# Substitutions in a nanobody directed at ribosomal protein uS19

Target, small ribosomal subunit protein uS19: MARAVWKGPFVDPSLLKKIGKLKDQSTKKPIKTWARNSTITPDFVGISFLIHNGKKFIPITISDEMVGHKLGEFAPTRQFAGHTPADKKAAAEKTPASKPGEKK

Starting nanobody (VHH): QVQLVESGGGLVQPGGSLRLSCAASGFTFSDYNMNWYRQVPGQGLEWVTSIRYSGTIYYADSVKGRFTVSRDNPKSTVSLQMNSLKPEDTGVYYCMAMDRSYNLELHWGQGTQVTVSS

This is the structural model for those sequences.
């Protein structure tokens, strides 16, 4: 098993490979991934993902302010009262309004 | 047909500097977003910096203020100036190109070794 937690800006190579395969699709479908510890790079902006949270896939489209964060930050393993996957994801509740390293 | 060739790696002491270069061929360079990644011993692949076709630049937090990326579209090159190097910057540095168009093709270089050690 690879190390459980990467401290640096790890990027899953298999995820990059899946992104490269989007060129073969006439419609850019969301990419399913389990790589919660993969860093969001600028090349991900505008790409839609289905990020597995341990139970189900959480849909998200990458925006510019997400760059530098991990995919798993936007697919929490716990959700409010079982009604919306909206991921206002308890992240707003558990993290600052801006992600670490984004305050200038 | 597509080639990305990195150069400029080497052995340097902590606090030192290196300048990496990536020469590209086989594609329309100005239409590609260019990236630097590094493979860290025992860790995995890490994103370092990106410079988009538009010239917009992004850095990983760990290298901000120390690294400077630039591109020269007429020469089809991207460069990475690395200052104030630390042992944790050790790794194989890869240039990566990703097509900004709807094709989203990506291409990798072979890598250049950077070692920061006293």
């Amino acid at each position: 098993m690879a190390r459980a937690v990467w401290k640096g800006p790890f990027v899953d190579p298999s995820l990059l490979k899946k992104i490269g395969k989007l060129k073969d699709q006439s419609t850019k479908k969301p990419i399913k991934t389990w790589a919660r510890n993969s860093t969001i790079t600028p090349d991900f902006v505008g790409i839609s993902f289905l990020i597995h949270n341990g139970k189900k896939f959480i849909p998200i489209t990458i925006s510019d302010e997400m760059v530098g964060h991990k995919l798993g930050e936007f697919a929490p393993t716990r959700q409010f009262a079982g009604h919306t996957p909206a991921d206002k994801k308890a992240a707003a509740e558990k993290t600052p309004a801006s992600k670490p390293g984004e305050k200038k | 047909q597509v080639q990305l060739v990195e150069s400029g790696g080497g052995l340097v002491q902590p606090g030192g500097s290196l300048r990496l270069s990536c020469a590209a061929s086989g594609f329309t360079f100005s239409d590609y977003n260019m990236n630097w990644y590094r493979q860290v011993p025992g860790q995995g692949l890490e994103w370092v910096t990106s410079i988009r076709y538009s010239g917009t630049i992004y850095y990983a937090d760990s290298v901000k203020g120390r690294f400077t990326v630039s591109r020269d579209n007429p020469k089809s090159t991207v460069s990475l100036q690395m200052n104030s190097l630390k042992p944790e910057d050790t790794g194989v540095y890869y240039c990566m190109a990703m097509d900004r168009s709807y094709n989203l093709e990506l291409h990798w270089g072979q890598g250049t070794q950077v070692t920061v050690s006293s």

The site combined a loop region (W6 to V11), a helical surface (P13, L16, I19, G20) and a patch around P42, D43 and D64. The binder's framework residues L45 and W47 made backbone hydrogen bonds with target V11 and P9, while Y37 and W108 lay against target L16. CDR1 and CDR2 faced the acidic patch, and CDR3 covered the helical surface. Numbering is sequential along each chain and follows no antibody scheme.

All structures and binding effects described here were computed, not measured. Each mutant was compared with the reference, the best design up to that point. Substituted residues always belong to the binder.

## 1. M98->F/N103->Y/L104->Y

The M98->F/N103->Y/L104->Y mutant was predicted to bind far more avidly than the starting design, and became the reference. The CDR3 aromatics kept their predecessors' partners: F98 packed against target I19 and D43, Y104 against L22, and Y103 only grazed L22 and K23. Larger rings may have covered this surface better, but the contacts did not explain the gain, and binder R52 even lost its salt bridge to D43.

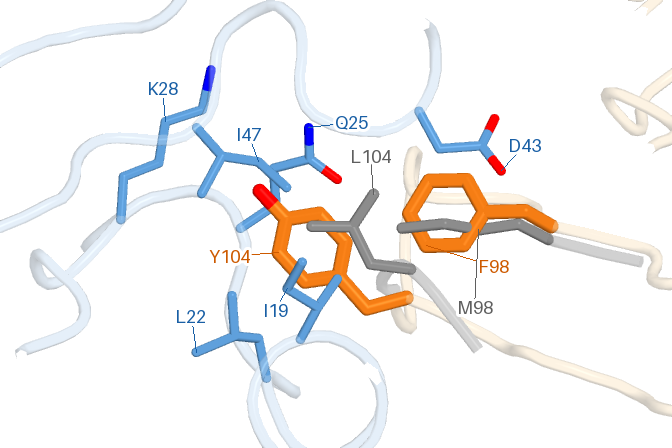
L104->Y and M98->F near target I19, L22 and D43, with old side chains gray, new ones orange and target residues blue. In every panel, a dashed line is a polar contact in that particular model; some don't hold up in repeat predictions, and the text doesn't count them.

## 2. R52->N/F98->L/Y104->L

In the R52->N/F98->L/Y104->L variant, the predicted hold on the target was much weaker. No reliable binding arrangement emerged. Asparagine may have been too short to replace R52's hydrogen bond to the target P42 backbone, and two of the newly acquired rings were removed as well.

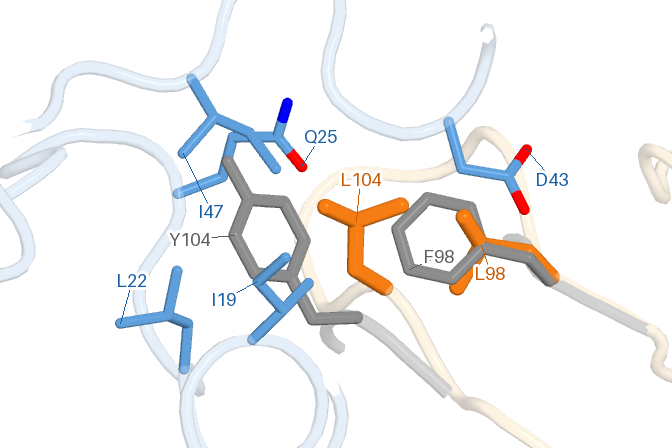
Y104->L and F98->L near target I19, L22 and D43, overlaid on the reference pose.

## 3. R52->K/T56->V/Y104->N

With R52->K/T56->V/Y104->N, predicted binding was diminished. K52 kept the positive charge but lost the hydrogen bond to target P42, suggesting that charge alone was insufficient. N104 traded packing on target L22 for a backbone hydrogen bond, while position 56 remained without steady contact.

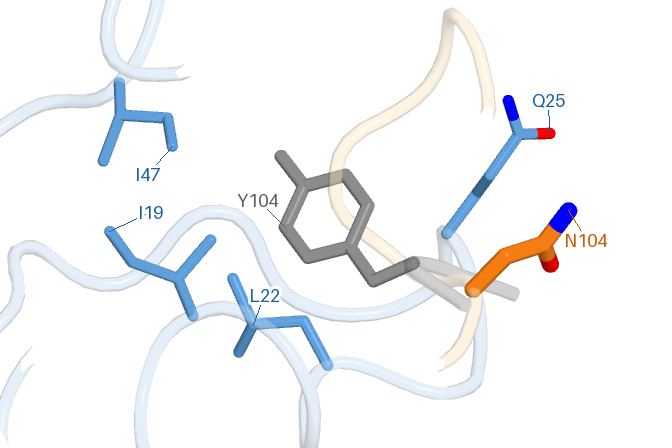
Y104->N near target I19, L22 and I47.

## 4. N33->R/N35->R/S54->R

The N33->R/N35->R/S54->R mutant was expected to bind far less avidly than the reference. It could not be placed with confidence. Both CDR1 asparagines had hydrogen-bonded to target D43, whereas S54 had no steady partner. Arginine complements aspartate in charge, but may have been too bulky here.

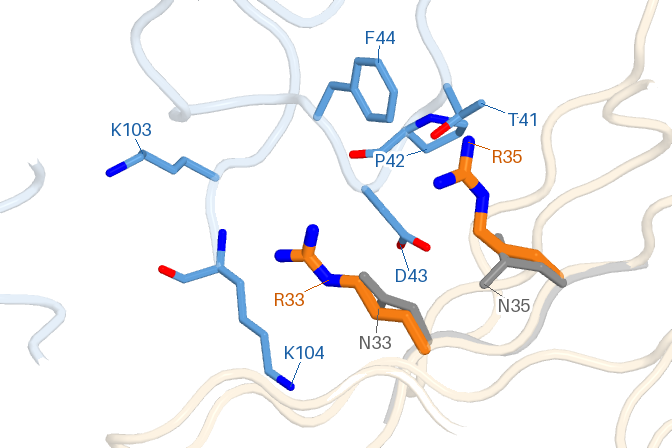
N35->R and N33->R near target T41, P42 and D43, overlaid on the reference pose.

## 5. N33->K/Y58->N/L106->Q

In the N33->K/Y58->N/L106->Q variant, the computed hold was much weaker, and the pose was uncertain. Besides N33, it replaced CDR2's Y58, which had packed on target P42, D64 and V67 and hydrogen-bonded to D64. It also put a polar amide where L106 had met the hydrophobic target residues L16 and I19.

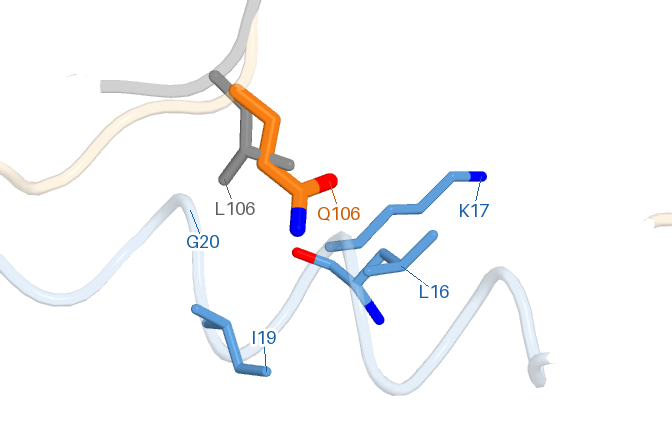
L106->Q near target L16, I19 and G20, overlaid on the reference pose.

## 6. Y58->S/F98->G/D99->Y

Under Y58->S/F98->G/D99->Y, predicted binding fell sharply. No dependable complex was obtained. Serine and glycine probably left gaps where rings had covered target P42 and I19, while the new tyrosine replaced a residue with no steady contact.

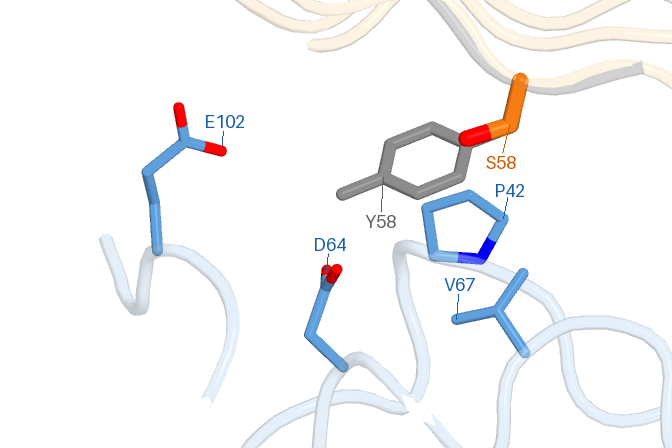
Y58->S near target P42, D64 and V67, overlaid on the reference pose.

## 7. D99->R/S101->G/Y102->P

The D99->R/S101->G/Y102->P mutant was predicted to bind more avidly, and became the new reference. G101 and P102 formed backbone hydrogen bonds to target T27, and the unchanged R100 now bonded to the backbones of T27 and G46. R99 itself found no steady partner. F98 left target I19, while Y104 exchanged L22 for I19, T27 and I47. Flexible glycine beside rigid proline may have favored a loop shape suited to T27.

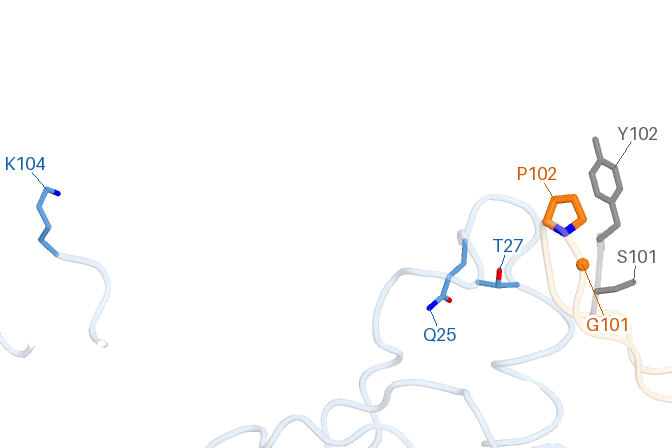
Y102->P and S101->G near target Q25 and T27.

## 8. Y53->S/T56->K/L106->I

In the Y53->S/T56->K/L106->I variant, the predicted hold was essentially unchanged, so the reference was retained. K56 added a salt bridge to target D64, I106 packed on I19 and G20 instead of L16 and I19, and position 53 stayed without steady contact. These effects may have been small or offsetting.

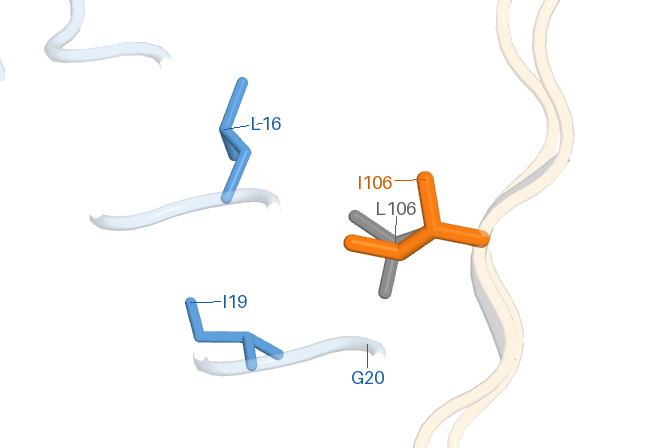
L106->I near target L16, I19 and G20.

## 9. N35->R/S50->T/L106->I

With N35->R/S50->T/L106->I, computed binding was greatly diminished. The pose could not be established. Since I106 had been tolerated in mutant 8, crowding was a likelier cause, either from R35 beside target D43 or from the branched T50 where serine had rested on P42.

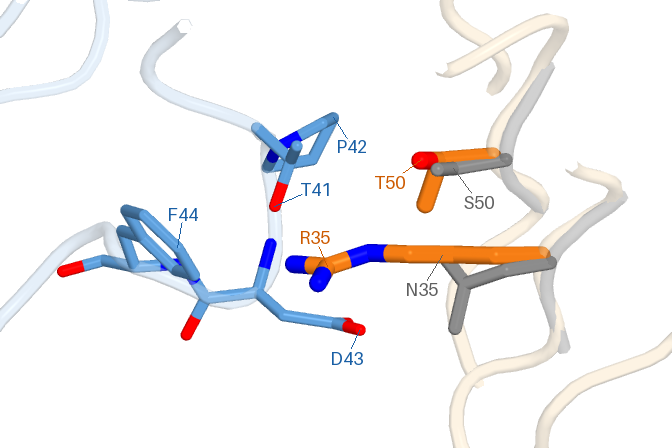
N35->R and S50->T near target P42 and D43, overlaid on the reference pose.

## 10. N35->R/Y104->N/L106->F

The N35->R/Y104->N/L106->F mutant was expected to bind far less avidly. As with the earlier R35 variants, no credible pose emerged. The loss of Y104's ring from target I19, T27 and I47, or a bulkier residue against L16, could also have contributed.

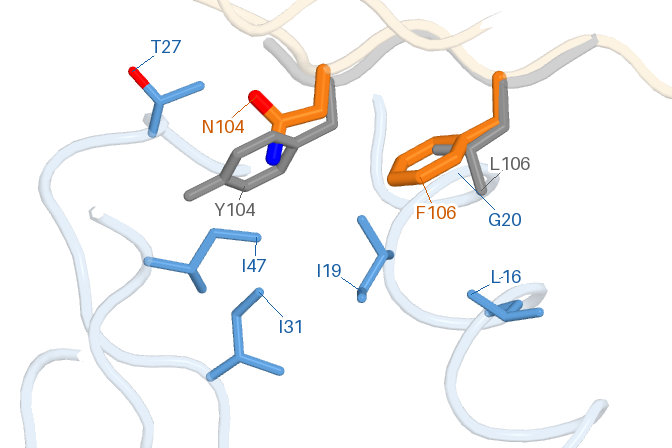
Y104->N and L106->F near target L16, I19, T27 and I47, overlaid on the reference pose.

## 11. F98->L/Y104->L/L106->N

In the F98->L/Y104->L/L106->N variant, the modelled hold was much weaker. The binder shifted: L98 reached target I19, L104 met L22 and I47, and N106 bonded to the L16 backbone instead of packing on L16 and I19. These contacts apparently did not compensate for the lost hydrogen bonds from binder N33 to D43 and R100 to T27.

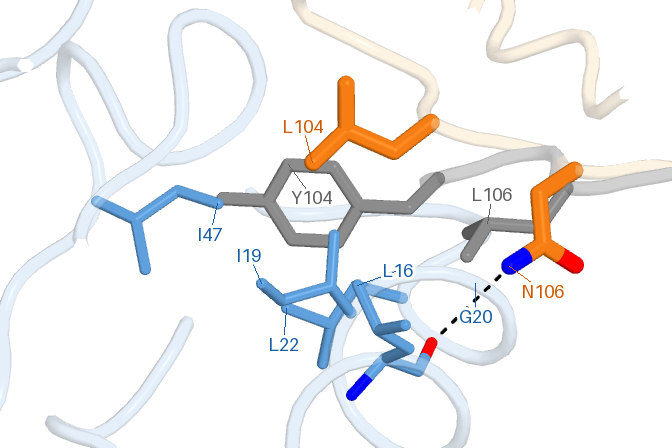
Y104->L and L106->N near target L16, I19, L22 and I47, with the reference overlaid on the new pose.

## 12. Y58->I/P102->N/L106->M

Under Y58->I/P102->N/L106->M, predicted binding dropped steeply. No trustworthy arrangement was found. Methionine kept position 106 hydrophobic, but isoleucine lacked Y58's hydroxyl for bonding to target D64, and N102 may have loosened the loop at T27.

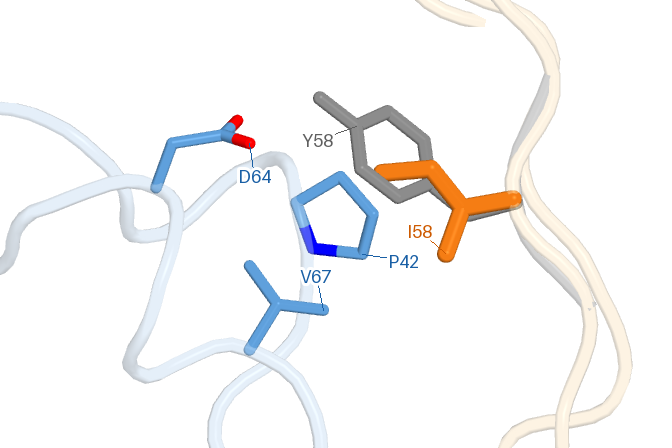
Y58->I near target P42, D64 and V67, overlaid on the reference pose.

## 13. N33->S/F98->L/L106->S

The N33->S/F98->L/L106->S mutant was predicted to bind far less avidly. In a displaced pose, S33 scarcely reached target D43, L98 packed on I19 and D43, and S106 replaced hydrophobic packing with a backbone bond to G20. Binder R100 lost its bond to T27. Smaller side chains may have left the binder poorly seated.

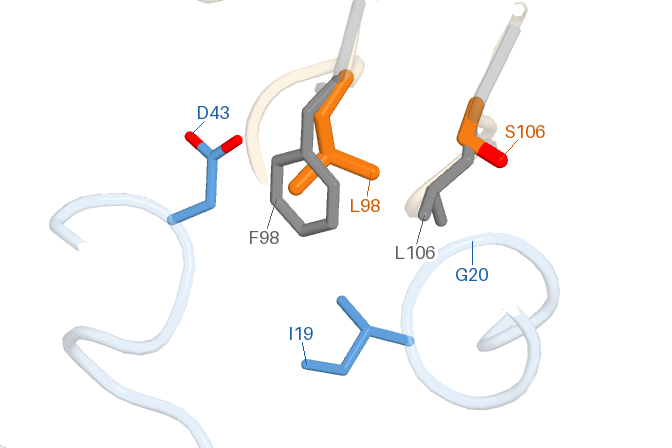
F98->L and L106->S near target I19, G20 and D43, with the reference overlaid on the new pose.

## 14. N35->D/Y58->R/F98->W

In the N35->D/Y58->R/F98->W variant, the expected hold was much weaker, with no well-defined pose. D35 put a negative charge beside target D43, R58 removed the ring from P42, and W98 added bulk near D43. Any of these could have outweighed an attraction between R58 and target D64.

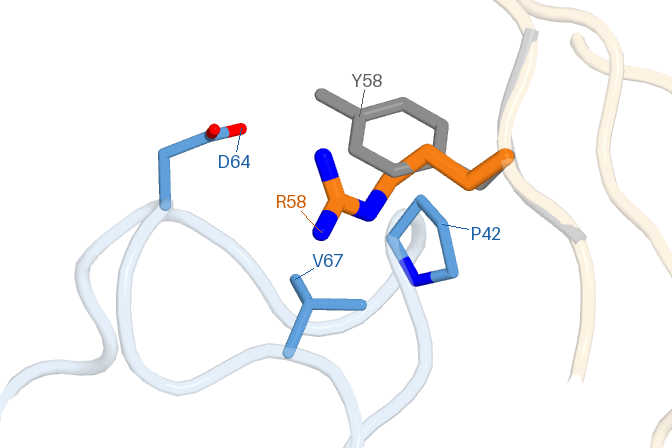
Y58->R near target P42, D64 and V67, overlaid on the reference pose.

## 15. R100->K/P102->E/Y103->D

With R100->K/P102->E/Y103->D, predicted binding was diminished. K100 did not reproduce arginine's bonds to the target T27 and G46 backbones, and positions 101 and 102 also released T27. The new acids only brushed target K23. Losing the T27 network plausibly accounted for the decline.

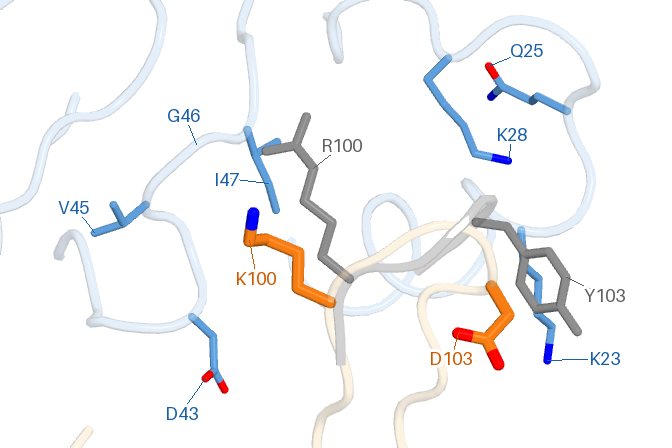
R100->K and Y103->D near target K23, D43, V45 and G46.

## 16. N33->L/R100->Q/L106->G

The N33->L/R100->Q/L106->G mutant was computed to bind far less avidly. The binder moved, with L33 packing on target P42 and D43, Q100 bonding to their backbones, and G106 making no steady contact. Binder Y37 gained bonds to T41 and D43, but these apparently did not offset the loss of those from R52 to P42 and from CDR3 to T27.

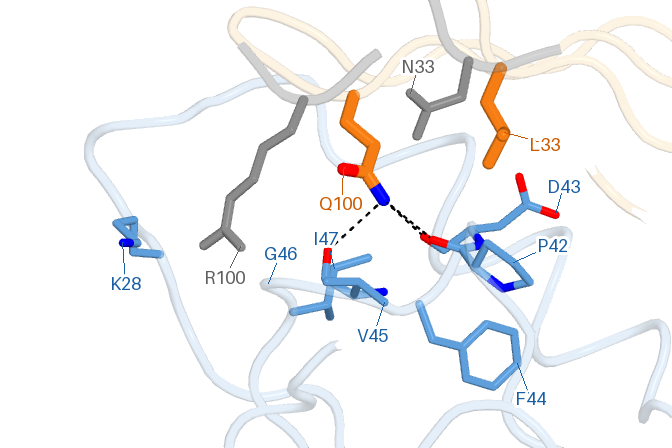
R100->Q and N33->L near target P42, D43 and G46.

## 17. R52->M/G101->H/L106->Q

In the R52->M/G101->H/L106->Q variant, the predicted hold was weaker. M52 packed on target P42 but could not supply the hydrogen bond or the D64 salt bridge that R52 made in the reference. H101 and R100 lost their bonds to T27, and Q106 exchanged packing for a bond to the L16 backbone. The deficit was probably shared among these sites.

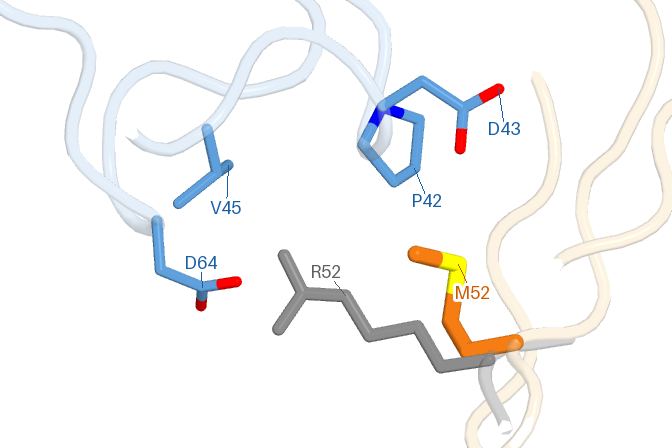
R52->M near target P42, D43 and D64.

## What the target wants from a binder

The best design was mutant 7, which carried M98->F/D99->R/S101->G/Y102->P/N103->Y/L104->Y. Its interface was modelled with confidence, and it was predicted to bind far better than the starting nanobody.

Final sequence: QVQLVESGGGLVQPGGSLRLSCAASGFTFSDYNMNWYRQVPGQGLEWVTSIRYSGTIYYADSVKGRFTVSRDNPKSTVSLQMNSLKPEDTGVYYCMAFRRGPYYELHWGQGTQVTVSS

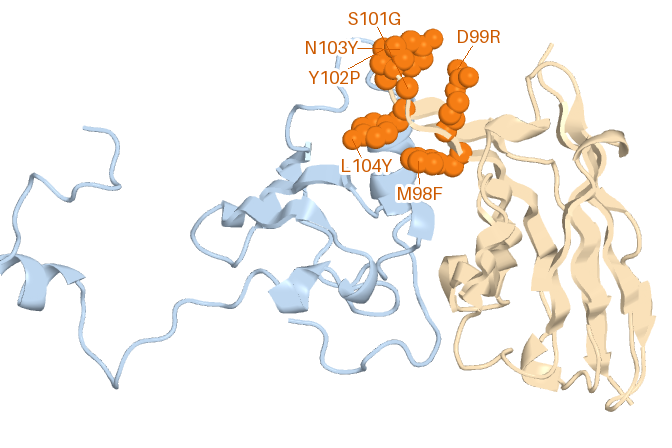
The final complex, with the target pale blue, the binder pale orange and side chains differing from the start as orange spheres.

Because substitutions always came in groups, preferences at single positions remained inferences. The predictions favored compact, neutral hydrogen-bonding residues, N33 and N35, at target D43, and S50, R52 and Y58 around target P42 and D64. The framework contacts along target W6 to L16 were part of the final interface, although those binder residues were never varied.

In CDR3, the predictions favored aromatics at 98 and 104, an R100, G101 and P102 segment bonding to target T27, and leucine or isoleucine at 106 against the helix around target I19. They argued against charged residues at 33 or 35, replacing Y58, exchanging R52 or R100 even for lysine, and small or polar residues at 106.